# Side-chain changes in a minibinder against a bacterial Roadblock/LAMTOR2 domain protein

The site on this bacterial Roadblock/LAMTOR2 domain-containing protein poses a problem of mixed chemistry. Methionine, valine and isoleucine side chains lie among serines and charged groups, mostly acidic, along a helix and a neighbouring loop. A binder has to cover the nonpolar surface while accommodating the charges around it.

Target sequence: MNLNAVLKEMVDDIDDGLAGIIISRDGIAVQNYIKSERFSDTESFAVEYSMIVDCIKKSSDSLNIGSIDEVVISASNFTTLIRLINQDYFILLVIGSDALAGRAKFILKNTADRIAKEF

Starting design, a helical minibinder of 71 residues: SEEEAKRIVNEFVKIMEERLEKGEGLTDEQIKDLKLALAAMFRGPPEIKKQAKILIQKVKEFHEKLRKANQ

Every structure here is computed, and every binding outcome is inferred from those structures rather than measured.

The binder meets the target with its second and third helices. On helix 2, D28 and I31 face the target loop at R25 and D26, K35 reaches between that loop and the target helix, and L38, A39, F42 and R43 follow the target helix. On helix 3, I56, V59 and K60 gather around target I28, and H63 hydrogen-bonds to target D26. Each step is made on, and compared with, the best design so far, called the working design.

Step 1. K35L, on helix 2, gives a predicted gain. The lysine hydrogen-bonds to target S50 and the R25 backbone, forms a salt bridge with D54, and lies against D26, G27 and M51. Leucine gives up the polar bonds and rests on target D26, S50 and M51. Elsewhere, binder H63 gains contact with target I28, while binder I56 loses target E43. The lysine's bonds probably do not repay the cost of stripping water from its charge, a cost leucine avoids. L35 enters the working design.

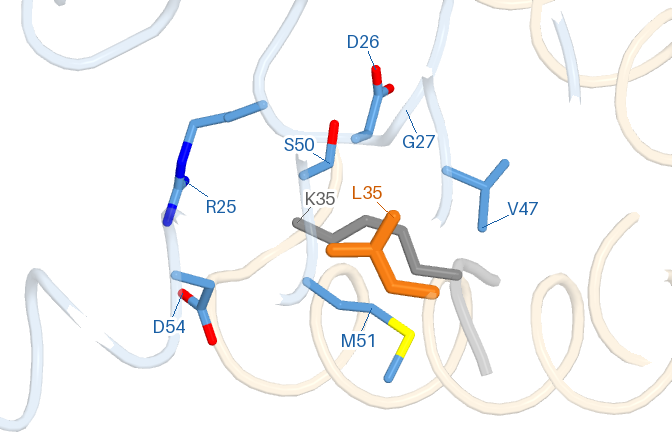
K35L is shown with the old side chain in gray, the new one in orange, and target residues, including D26, S50, M51 and D54, in blue. These views use one predicted model apiece and draw its polar contacts as dashes; some don't hold up in repeat predictions, and the text doesn't count them.

Step 2. With A39Y, one turn along helix 2, predicted binding is weaker. Alanine touches target M51, and tyrosine adds E48. However, binder L35 loses target D26, and binder K32 comes near the like charge of target K58. The large ring may shift the helix from its seat, and A39 stays.

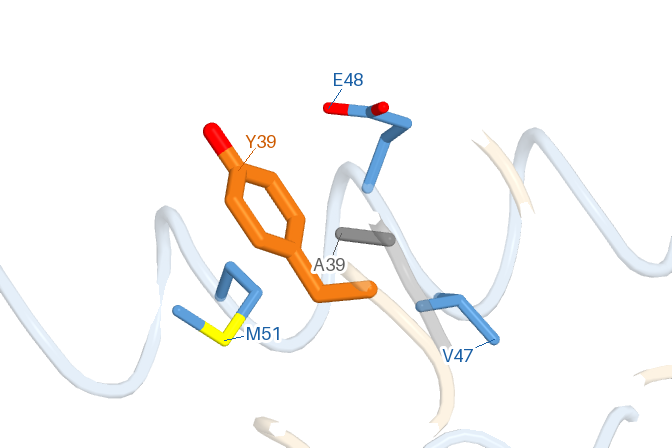
A39Y is shown beside target V47, E48 and M51.

Step 3. D28E and A37V on helix 2, with I48V and V59L on helix 3, produce a predicted loss. Binder E28 keeps the salt bridge to target R25 but approaches the negative D54. Binder L59 adds target D26 to the valine's contact with I28, and positions 37 and 48 have no lasting target contact before or after. Charge repulsion is a plausible cause, though no change is isolated, and none is kept.

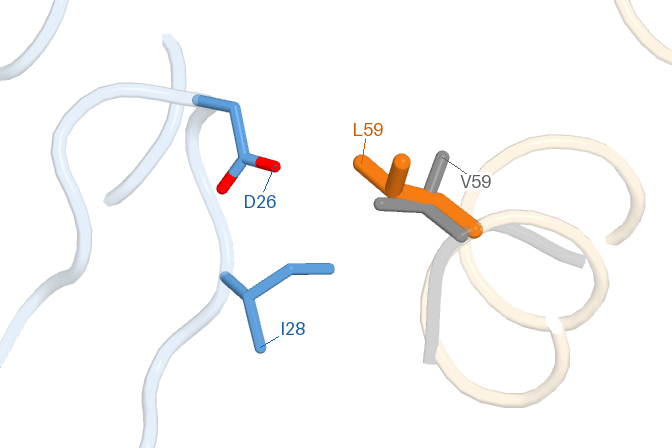
V59L is shown with target D26 and I28.

Step 4. A39V is predicted to be harmless, with no clear benefit. Valine reaches target V47 and E48 as well as M51, and binder L36 also settles against that methionine. The contacts do not explain why this added packing brings nothing. Position 39 appears to accept a small branched side chain more readily than tyrosine, and the working design keeps alanine.

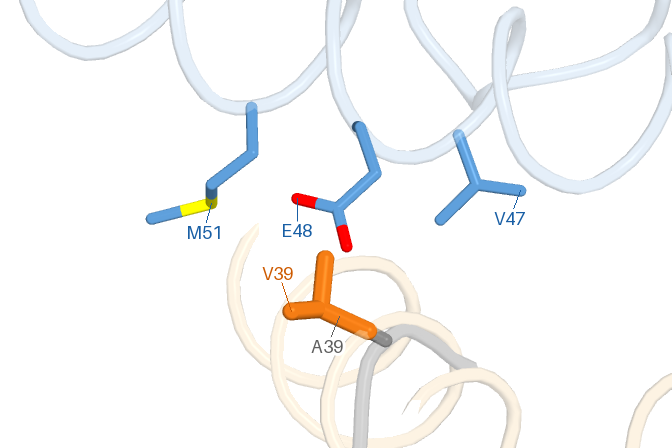
A39V is shown beside target V47, E48 and M51.

Step 5. I31F, on helix 2, makes predicted affinity fall sharply. Isoleucine lies against target R25 and D26, whereas the phenylalanine variant cannot be placed reliably on the target, so its contacts are unknown. The rigid ring may be too bulky for the space beside the loop. I31 is retained.

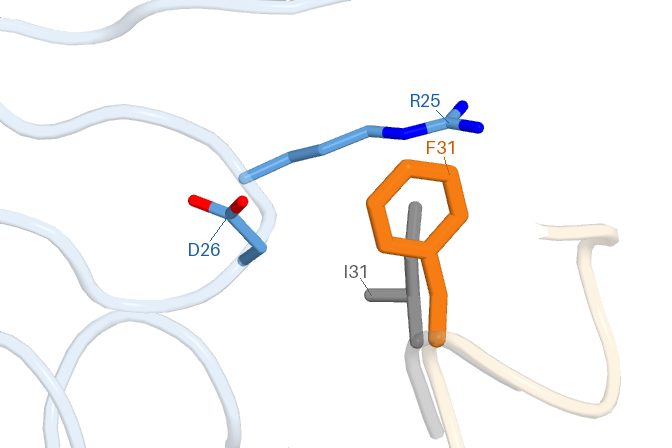
I31F is shown at target R25 and D26.

Step 6. K32R, L34F, L35F and L36A, all on helix 2, are together predicted to destabilize the complex severely. Of the original residues, only L35 is well seated, on target D26, S50 and M51, while the others merely graze the target. No dependable arrangement emerges for the variant. Crowding at position 35 is a reasonable but unproven explanation, and the set is discarded.

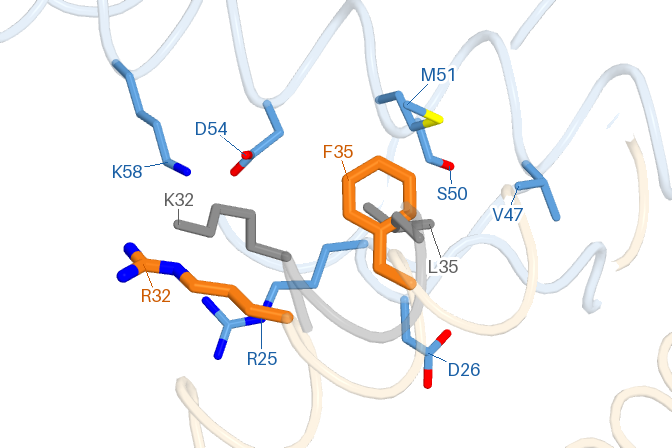
L35F and K32R are shown with target D26, S50, M51, D54 and K58.

Step 7. I31L, K32Q, L35I and R43L bring a large predicted loss. These helix 2 changes reshape the side chains lying on target R25, D26, S50 and M51, and remove the charge that pairs with target E48. The resulting complex is too uncertain to show which matters most, and the working design is unchanged.

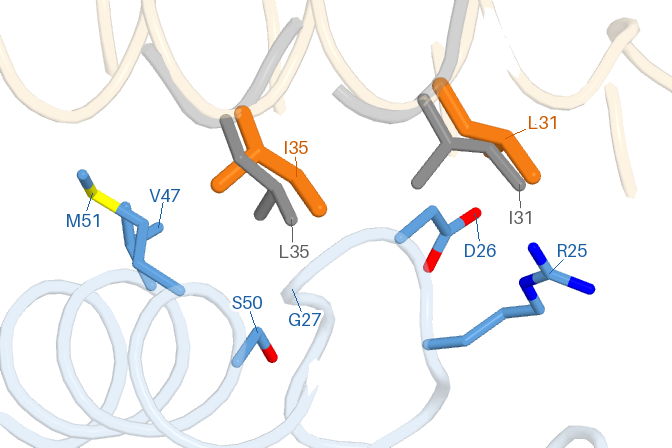
L35I and I31L are shown with target R25, D26, S50 and M51.

Step 8. L35A is predicted to be very harmful. Alanine's methyl group is unlikely to span target D26, S50 and M51 as leucine does, and the binder no longer has a well-defined placement. Because this change stands alone, it suggests that position 35 must fill space as well as be nonpolar. Leucine stays.

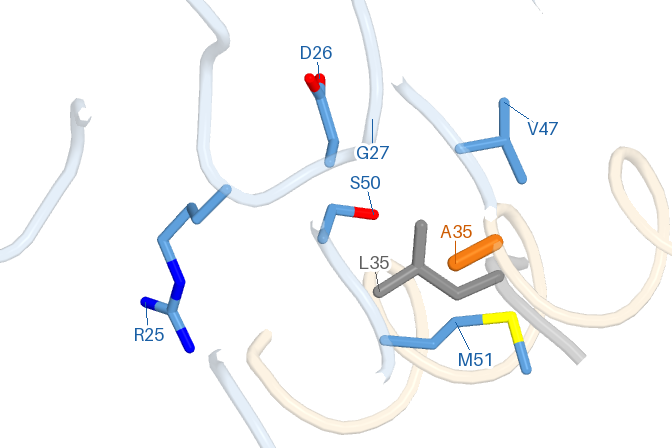
L35A is shown among target D26, V47, S50 and M51.

Step 9. After N10D on helix 1 and I31Q, L35I and M41L on helix 2, predicted binding is much weaker. Binder Q31 keeps target D26 but loses R25, and binder I35 keeps target D26 and M51 but loses S50. Binder H63 also leaves target I28, while positions 10 and 41 remain without steady target contact. Poorer packing at 31 and 35 is the likeliest cause, although the changes cannot be separated. None is carried forward.

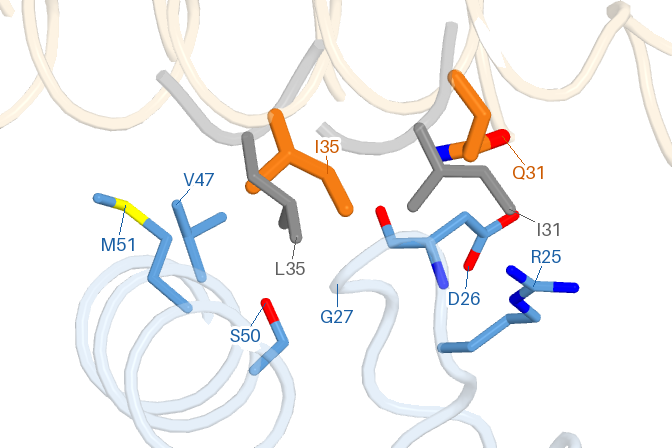
L35I and I31Q are shown with target R25, D26, S50 and M51.

Step 10. L34E, L35Q and R43E on helix 2, with K60L on helix 3, send predicted affinity steeply down. The variant yields no trustworthy interface, so any explanation rests on the old contacts. Glutamine puts a polar group where leucine meets target M51, and the new glutamates replace residues near the acidic target D26 and E48, where repulsion is likely. The set is dropped.

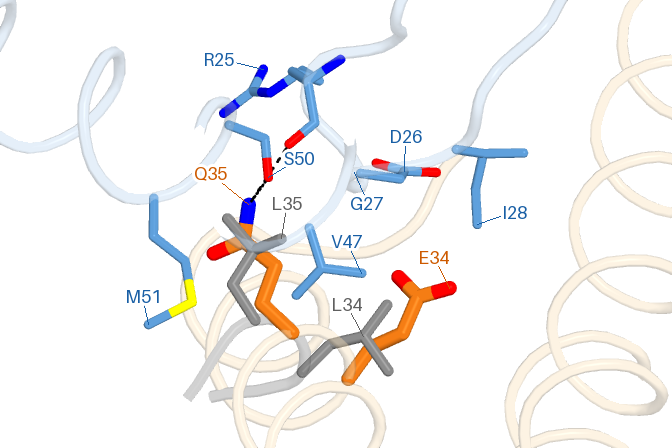
L35Q and L34E are shown with target D26, I28, S50 and M51.

Step 11. L38E, on helix 2, is predicted to destabilize the complex. Glutamate still touches target V47, as leucine does, and binder K32 moves close to the positive target K58. A carboxylate is probably a poor partner for valine, which cannot replace the water it displaces. L38 remains.

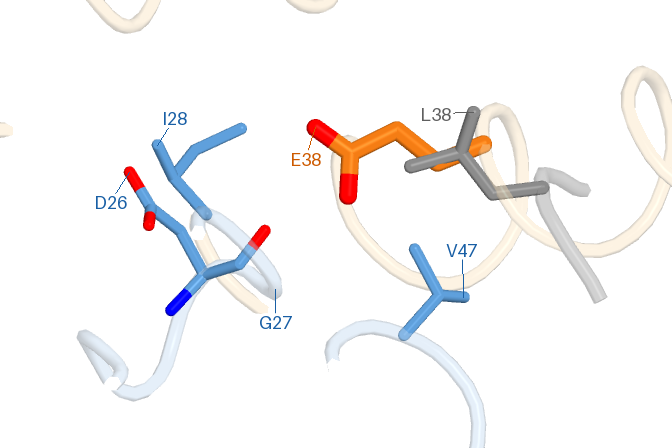
L38E is shown with target V47, D26, G27 and I28.

Step 12. R43K, on helix 2, leaves predicted affinity about level. Arginine forms a salt bridge with target E48, which lysine only brushes, while binder I56 regains target E43. Either the bridge contributes little or the regained contact offsets its loss. The working design keeps R43.

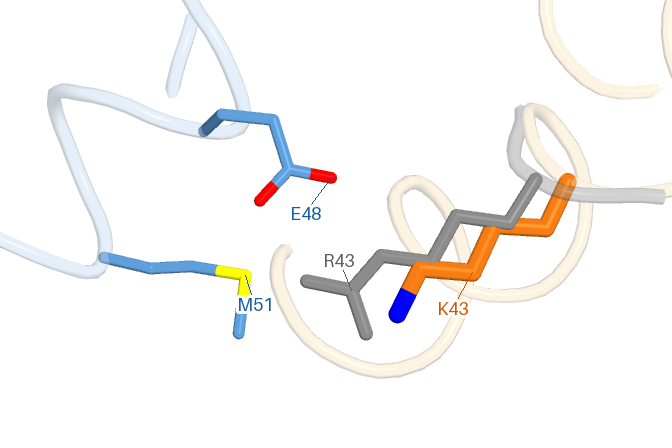
R43K is shown with target E48 and M51.

Step 13. K53Y, on helix 3, results in a predicted loss. In the working design, the lysine forms a salt bridge with target E43. Tyrosine instead leans on that residue and hydrogen-bonds to target D41. This acidic patch seems to prefer a positive charge to a neutral ring, and K53 is retained.

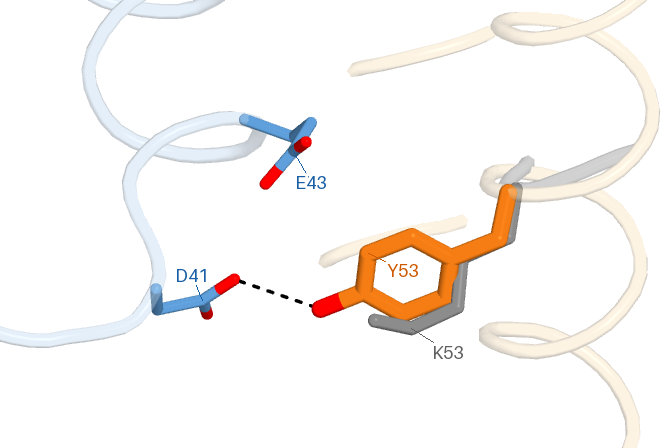
K53Y is shown with target D41 and E43.

Step 14. I31R is predicted to be harmful. Arginine keeps the contacts with target R25 and D26, and adds a hydrogen bond to the R25 backbone and a salt bridge to D54. It also brings its charge near that of R25, while binder L35 loses target M51 and binder H63 loses target I28. Repulsion and disturbed packing apparently outweigh the new bonds, so isoleucine stays.

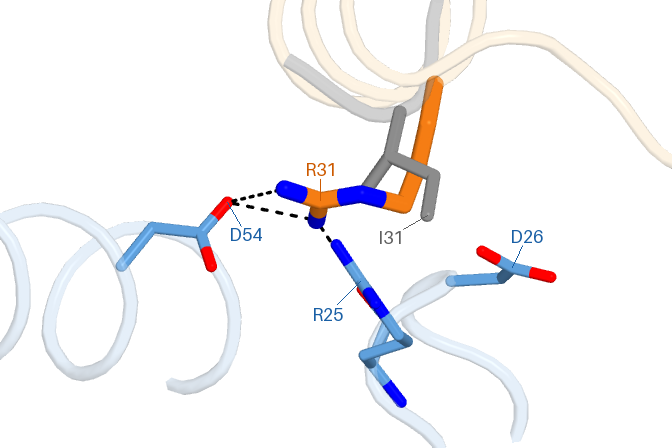
I31R is shown with target R25, D26 and D54.

Step 15. With I31L, L35D, L38F and R43A on helix 2, predicted binding is far weaker. The variant has no credible docked position. Aspartate would put a negative charge where leucine touches target D26 and M51, phenylalanine might crowd target V47, and alanine cannot pair with target E48. Any of these may contribute, and all the changes are set aside.

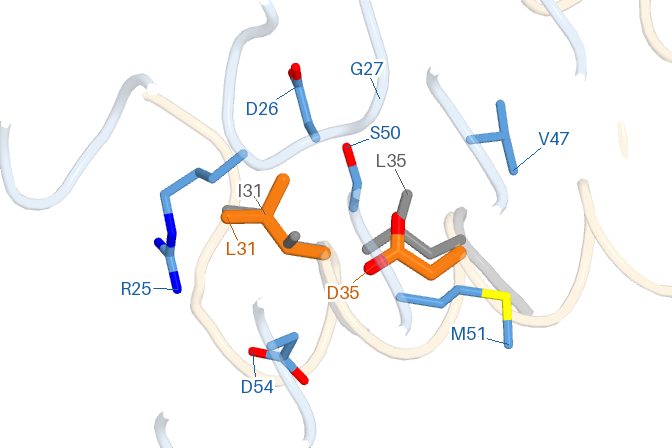
L35D and I31L are overlaid on the earlier design's pose, with target R25, D26, S50, M51 and D54.

Step 16. H63K, on helix 3, is predicted to stabilize the complex. Histidine hydrogen-bonds to target D26 and touches I28. Lysine lies along target D26, forms a salt bridge with it, and hydrogen-bonds to S24. Its longer reach and full positive charge probably suit the aspartate better than a largely neutral histidine does. K63 joins L35 in the working design.

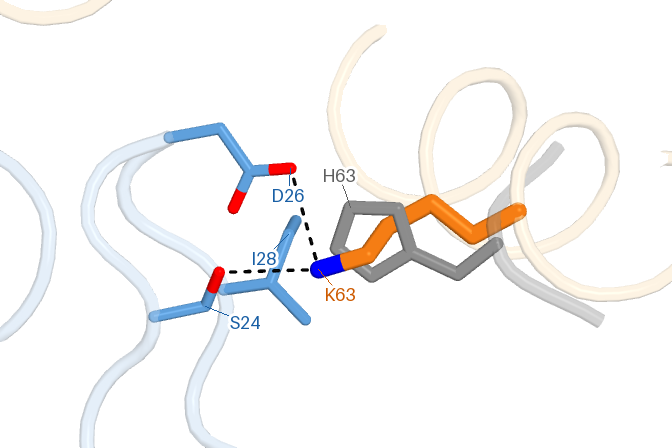
H63K is shown with target S24, D26 and I28.

Step 17. With K32R and L36Q on helix 2 and A52G and V59M on helix 3, predicted affinity rises. Binder R32 turns a glancing contact with target D54 into a salt bridge, despite the nearby positive target K58. Binder M59 covers target D26 as well as I28. Position 36 still only skims target M51, and position 52 has no steady contact. Elsewhere, binder K49 pairs with target D41, and target I28 gains binder K63 while losing I56. The new bridges and wider packing may both help, but no single change can be credited. All four are carried forward.

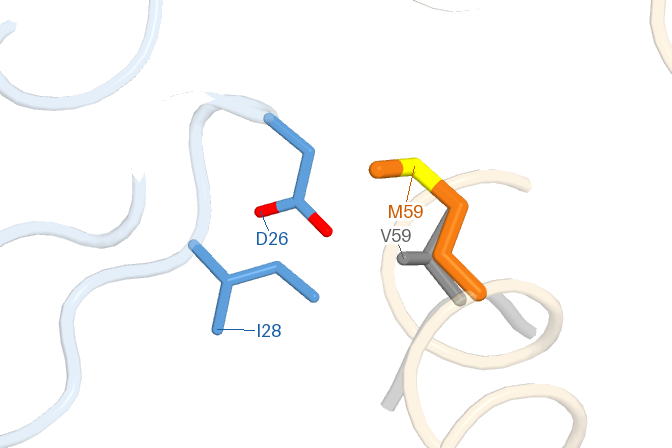
V59M is shown with target D26 and I28.

Step 18. L35H, L38K and A39T on helix 2, with I56Q on helix 3, cause a large predicted loss. New hydrogen bonds run from binder H35 to target S50 and the V47 backbone, from binder K38 to the target D26 backbone, and from binder Q56 to the target G27 backbone. Binder T39 adds target V47, but positions 31, 35 and 63 all lose packing against target D26. The added bonds probably fail to pay for burying polar groups where leucines sit. The set is rejected.

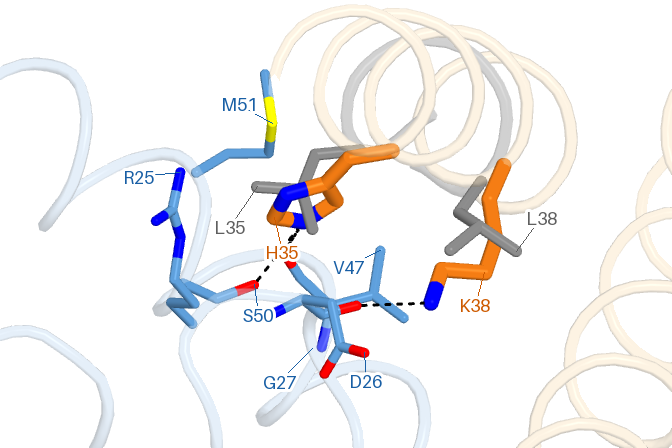
L35H and L38K are shown with target D26, V47, S50 and M51.

Step 19. K49V, on helix 3, makes no appreciable difference to predicted binding. The salt bridge to target D41 disappears, and valine finds no lasting partner. Binder L35 gains target V47, while binder K63 loses target I28. The bridge appears dispensable, though the working design keeps K49.

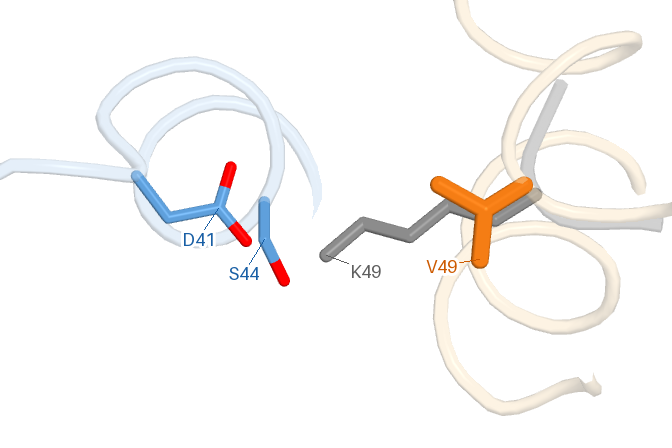
K49V is shown with target D41 and S44.

The best design overall is that of step 17, which carries K32R, K35L, L36Q, A52G, V59M and H63K. Its predicted binding is far stronger than that of the starting design, and its interface is modelled with confidence.

Final sequence: SEEEAKRIVNEFVKIMEERLEKGEGLTDEQIRDLLQALAAMFRGPPEIKKQGKILIQKMKEFKEKLRKANQ

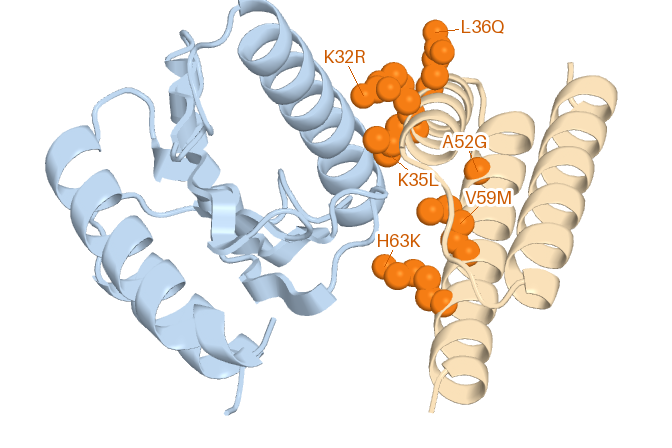
The final complex is shown with the target in pale blue, the binder in pale orange, and the side chains that differ from the start as orange spheres.

For this target, the predictions favor a closely fitted aliphatic core on binder helix 2: leucine at 35 against target D26, S50 and M51, isoleucine at 31 against the loop, and leucine at 38 against target V47. Position 39 does best with a small residue, alanine or valine. Binder F42 extends this surface over target E43, S44 and V47, although its contribution is untested.

Around the core, they favor positive side chains facing the target's acids, most clearly lysine at 63 for D26 and lysine at 53 near E43. Arginine at 32 and methionine at 59 are supported only as part of a group, and the salt bridges from positions 43 and 49 appear to matter less. The predictions argue against aromatic rings at 31 or 39, a very small residue at 35, and charge at 31, 35 or 38, even where that charge offers extra hydrogen bonds or salt bridges.